Client: My target is a peptidase M15A C-terminal domain-containing protein, or one domain of it: MAMLTKHFNRSEFACKCGCGFDTVDYLLLLVLEDLRDVFGAIIINSGYRCKLYNRAIGGGMFSQHKKGRAADVVVNVTPAQAIQDYLKEKYPDRFGIGCYDGFTHIDVRNRKARW

The starting binder is this nanobody: QVQLVETGGGLVQPGGSLRLSCTASGFTFSDSAMNWVRQAPGKGLEWLSGISRKLSYAYYADSVKGRFTISRDNAKNTLYLQMNSLQPDDTAVYFCAKPDDDDKTRSNGVEGFAYWGQGTQVTVSS

Where does it sit?

Consultant: All structures and effects here come from computation, not experiment. The binder's CDR2 loop lies against target Asp37, Val38, Phe39 and Tyr86, on two helices. CDR3 reaches target Glu12, Arg36, the strand carrying Ile43, and the loop around Asn76.

Client: What about Ser52Arg in CDR2, where serine rests against target Val38 and Phe39?

Consultant: Predicted affinity decreases. The binder adopts a different pose, with the arginine near target Lys90, a like charge. The long side chain probably cannot fit where serine does.

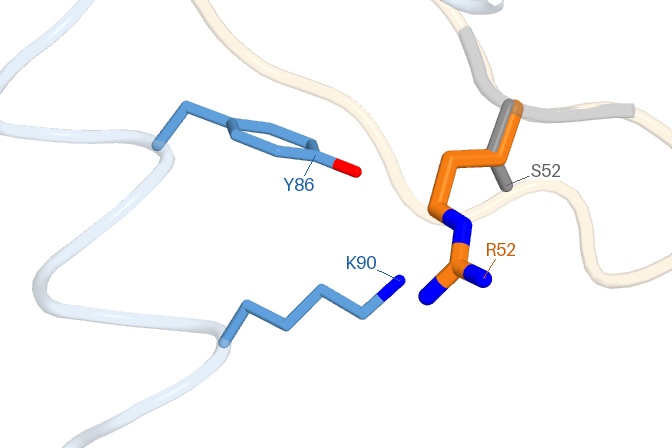
Ser52Arg in the new pose, with the old side chain overlaid in gray, the new one in orange, and target Tyr86 and Lys90 in blue. In every panel, a dashed line is a polar contact in that particular model; the discussion ignores those that don't recur across predictions.

Client: And Tyr57Phe with Asp101Phe? The CDR2 tyrosine contacts target Phe39 and Tyr86, hydrogen-bonding to the latter's backbone. The CDR3 aspartate grazes target Arg36, Gly40 and Ala41.

Consultant: The pair is computed to be unfavorable. Phe57 loses the hydrogen bond but adds target Asp85, while Phe101 meets target Phe39 and Gly40 and pairs backbones with Ala41. These contacts don't explain the decline.

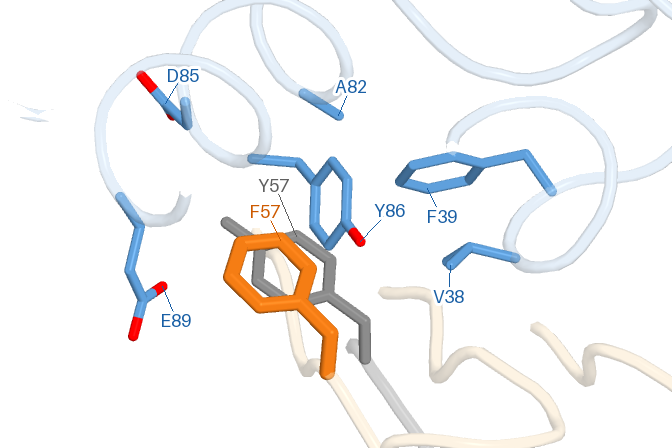
Tyr57Phe among target Phe39, Asp85 and Tyr86.

Client: What about Arg53Tyr with Lys54Ala in CDR2? The arginine lies along target residues 37 to 39, bonding to their backbone, and the lysine forms a salt bridge with target Asp37.

Consultant: The modelled interaction gets much weaker, and no reliable pose emerges. Losing those polar contacts may be responsible, though the two effects can't be separated.

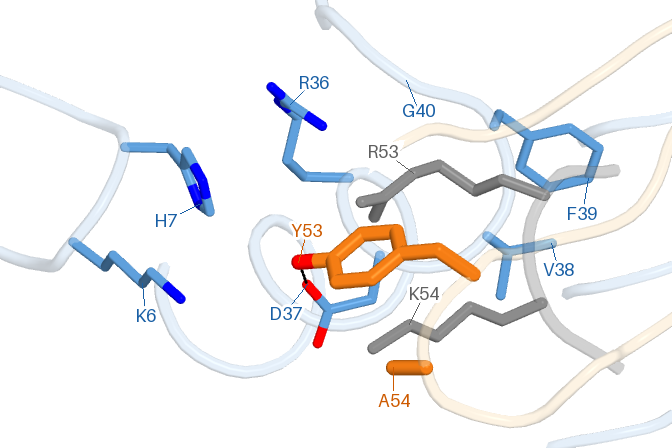
Arg53Tyr and Lys54Ala with target Arg36, Asp37, Val38 and Phe39.

Client: And Tyr59Val with Arg106Met? The CDR2 tyrosine touches target Phe39, Pro79 and Ala82 and hydrogen-bonds to Thr78. The CDR3 arginine lies on target Ile43 and bonds to Asn45.

Consultant: This candidate is predicted to weaken binding greatly and cannot be placed with confidence. Both mutations remove hydrogen-bonding groups, and valine offers much less surface than tyrosine, so either could matter.

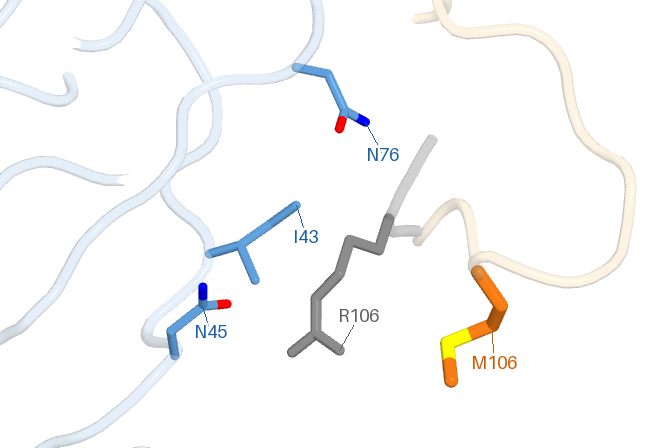
Arg106Met overlaid on the earlier pose, with target Ile43, Asn45 and Asn76.

Client: What does Asp103Lys do? That CDR3 aspartate only brushes target Ala41 and Asn76.

Consultant: Predicted affinity increases, making this the incumbent. The lysine still hardly reaches target Ala41, while binder Lys54 gains contact with target Val38. Breaking up a run of aspartates may improve the loop's charge balance, but direct contacts explain little.

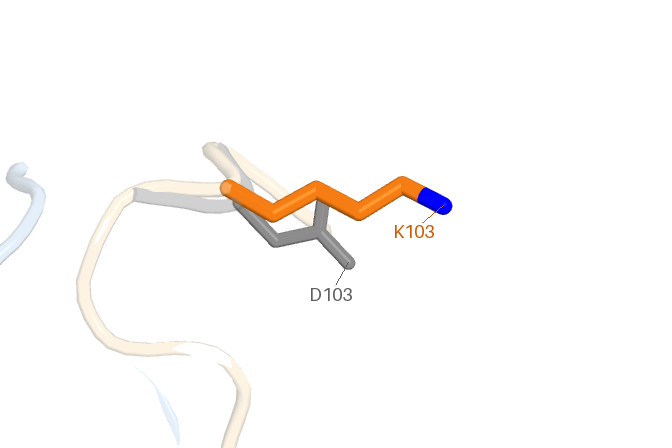
Asp103Lys, with no target residue close enough to draw.

Client: And Phe113Trp in CDR3, where the ring sits against target Val77?

Consultant: The predicted effect is negative. Tryptophan scarcely meets that valine, and despite new contacts elsewhere, binder Arg53 loses its bonds to the target backbone. The larger ring may shift the binder.

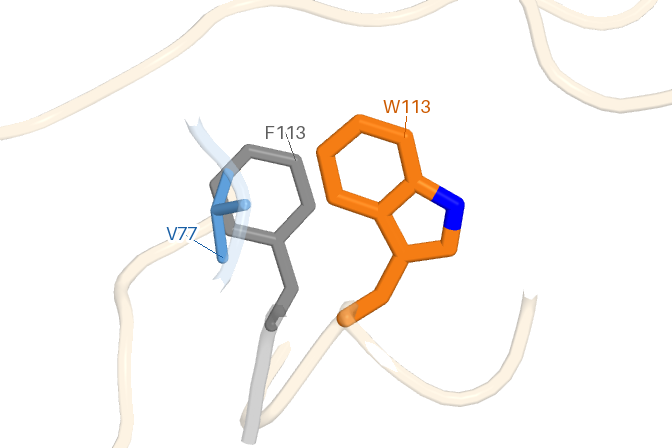
Phe113Trp beside target Val77, with the old binder overlaid on the new pose.

Client: How about Ser52Glu, again replacing the serine against target Val38 and Phe39?

Consultant: Predicted affinity decreases sharply, with no dependable pose. Taken with the arginine result, this suggests the spot tolerates long, charged side chains poorly, whatever their sign.

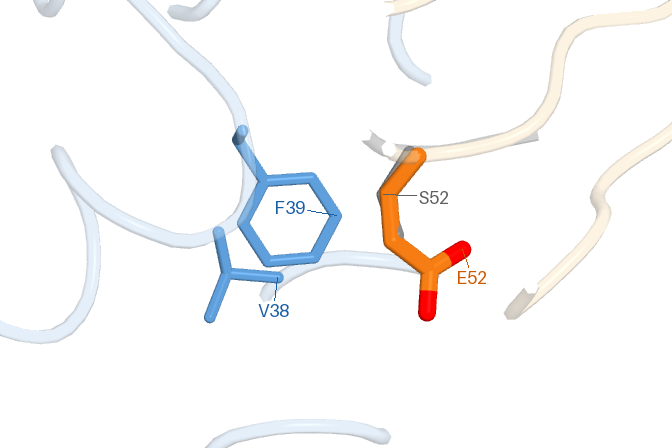
Ser52Glu with target Val38 and Phe39.

Client: What if Leu55Asp accompanies Tyr57Phe? In CDR2, the leucine contacts target Val38 and Tyr86, and the tyrosine contacts target Phe39 and Tyr86.

Consultant: The modelled interaction gets stronger, and both mutations join the incumbent. Asp55 has no stable partner, while Phe57 lies against target Phe39, Asp85 and Tyr86. Aspartate may suit an exposed position and let the ring settle, but neither mutation is tested alone.

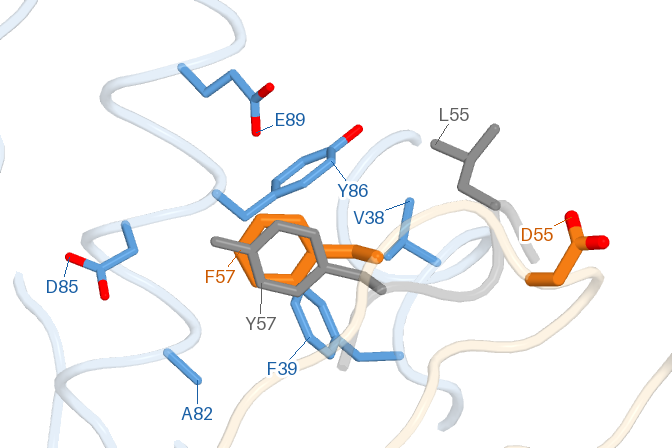
Leu55Asp and Tyr57Phe with target Val38, Phe39, Asp85 and Tyr86.

Client: And Phe57Tyr with Asp101Phe? Phe57 has those contacts, and Asp101 now pairs backbones with target Ala41.

Consultant: That is computed to be highly unfavorable. Tyr57 loses target Asp85, Phe101 presses against target residues 38 to 40, and binder Arg53 loses its hold on target Val38. Both candidates carrying Phe101 fall behind, so its bulk may disturb this patch, though it is never isolated.

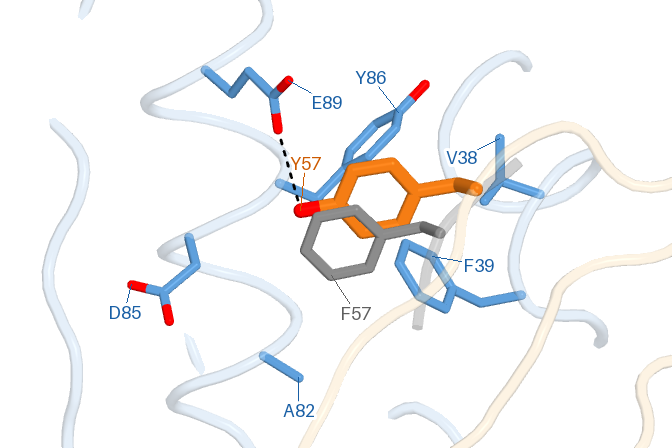
Phe57Tyr among target Phe39, Asp85 and Tyr86.

Client: What about Ser52Thr? The serine currently touches target Val38.

Consultant: Predicted affinity is essentially unchanged, so serine stays. Threonine also reaches target Phe39, while binder Phe57 loses that contact. A small, neutral side chain apparently fits.

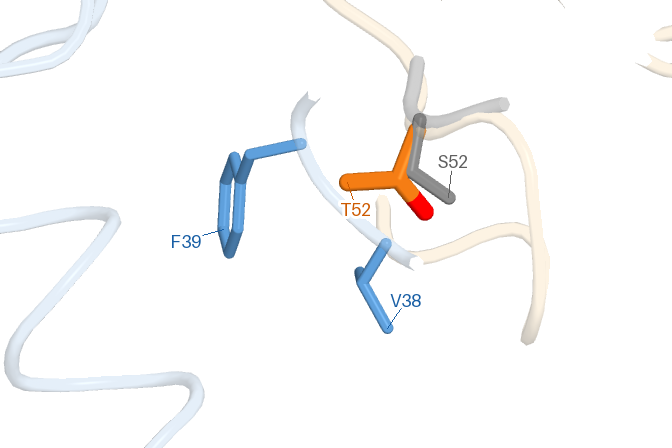
Ser52Thr beside target Val38 and Phe39.

Client: And Asp101Gly with Phe113Glu, changing the backbone partner of target Ala41 and the ring on target Val77?

Consultant: The predicted effect is strongly negative. Gly101 only skims target Ala41, and Glu113 leaves the valine and just grazes target Asn76. Glycine may loosen the loop, and a carboxylate is probably a poor match for a hydrophobic surface.

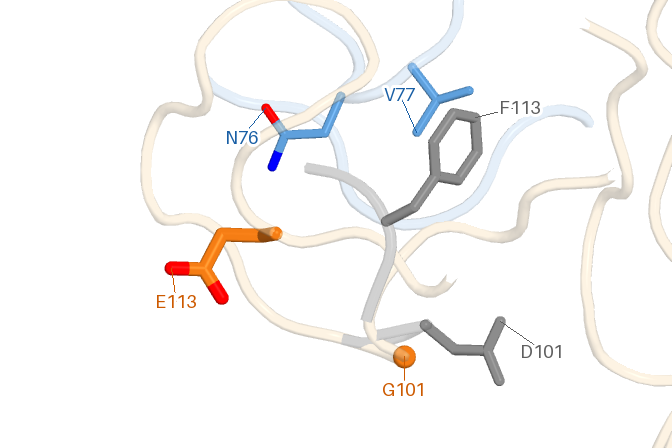
Asp101Gly and Phe113Glu with target Asn76 and Val77.

Client: How does Lys104Tyr fare? This CDR3 lysine forms a salt bridge with target Glu12 and bonds to the backbone of target His7.

Consultant: It is predicted to weaken binding substantially. Tyrosine lies against target residues 41 to 43, but the lysine's bonds vanish. Binder Asp102 also loses its salt bridge to target Arg36, and binder Asp101 its backbone bond. The new packing apparently cannot replace that polar network.

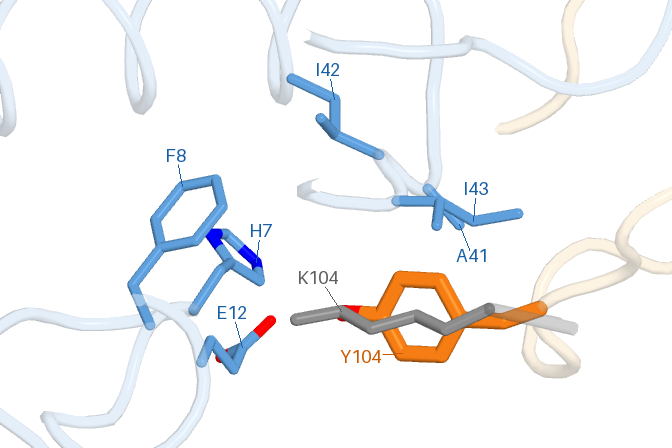
Lys104Tyr with target His7, Glu12, Ala41, Ile42 and Ile43.

Client: And Arg53Thr? The arginine lies against target Asp37 and Val38 and bonds to their backbone, near the like charge of target Arg36.

Consultant: The modelled interaction gets far weaker. Threonine keeps the backbone bonds and removes the like-charge pairing, but loses the packing. Arginine's long, flexible side chain seems to be worth more than any repulsion costs.

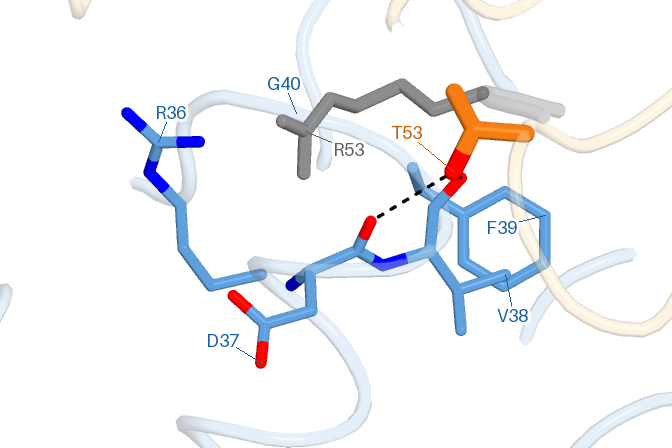
Arg53Thr beside target Arg36, Asp37 and Val38.

Client: What about Asp101Ser with Arg106Ile? The aspartate pairs backbones with target Ala41. Here the arginine contacts target Ile43 and Val74 and bonds to the backbone of target Gly102.

Consultant: Predicted affinity decreases steeply. The pose changes, with the Ser101 backbone bonding to target Lys6 and His7, and Ile106 hardly reaching target Asn9. Both candidates lacking Arg106 lose the original pose, hinting that it anchors CDR3, although each carries another mutation.

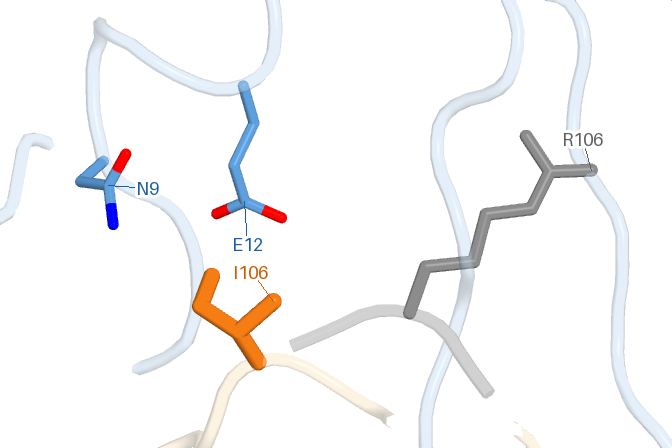
Arg106Ile with target Asn9 and Glu12, the old binder overlaid on the new pose.

Client: And Ala33Asn with Thr105Val? The CDR1 alanine makes only glancing contact with target Phe39, and the CDR3 threonine bonds through its backbone to target Asn76.

Consultant: The pair is computed to be favorable and enters the incumbent. Asn33 rests against target Phe39 and hydrogen-bonds to its backbone, while Val105 trades the bond to target Asn76 for packing. Recruiting CDR1 may help, but either mutation could supply the gain.

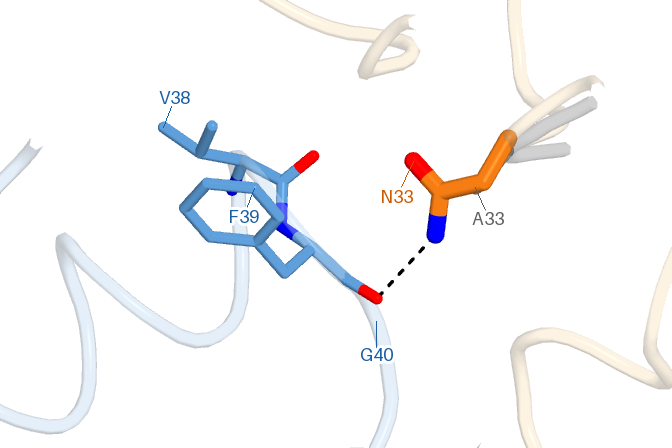
Ala33Asn beside target Val38, Phe39 and Gly40.

Client: What does Lys103Arg do, where the CDR3 lysine just brushes target Ala41?

Consultant: The predicted effect is neutral, so lysine stays. Arginine makes the same marginal contact. With aspartate behind and both basic residues level, charge may matter more than shape here.

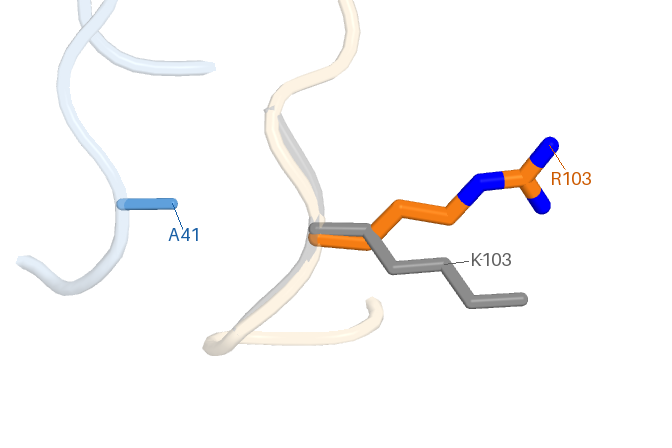
Lys103Arg near target Ala41.

Client: Which design is best overall?

Consultant: The incumbent, carrying Ala33Asn, Leu55Asp, Tyr57Phe, Asp103Lys and Thr105Val. Its predicted binding is much stronger than the starting design's, and its interface is modelled with confidence: QVQLVETGGGLVQPGGSLRLSCTASGFTFSDSNMNWVRQAPGKGLEWLSGISRKDSFAYYADSVKGRFTISRDNAKNTLYLQMNSLQPDDTAVYFCAKPDDDKKVRSNGVEGFAYWGQGTQVTVSS

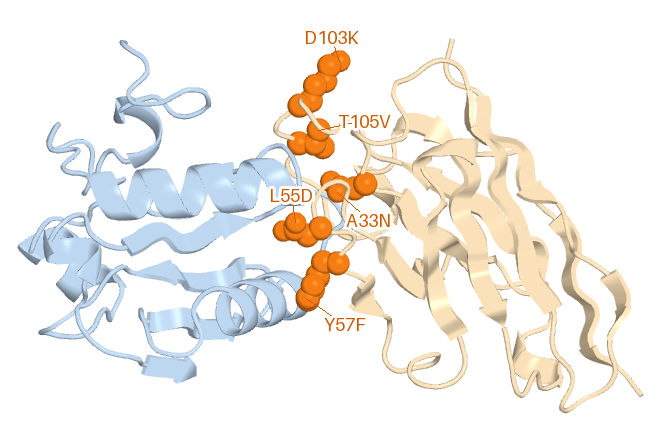
The final complex, with the target pale blue, the binder pale orange, and the mutated side chains as orange spheres.

Client: So what does this target want from a binder?

Consultant: Around target Val38 and Phe39, the predictions favor small, neutral serine or threonine at binder position 52 and a long arginine at 53. In CDR3 they favor a positive charge at 103, Lys104 facing target Glu12, and Phe113 against target Val77.

Paired mutations give less certain support for keeping binder Tyr59, Asp101 and Arg106, and for adopting Asp55 with Phe57 and Asn33 with Val105. The predictions argue against long, charged residues at 52, a larger ring at 113, probably a bulky ring at 101, and trading the salt bridge at 104 for aromatic packing.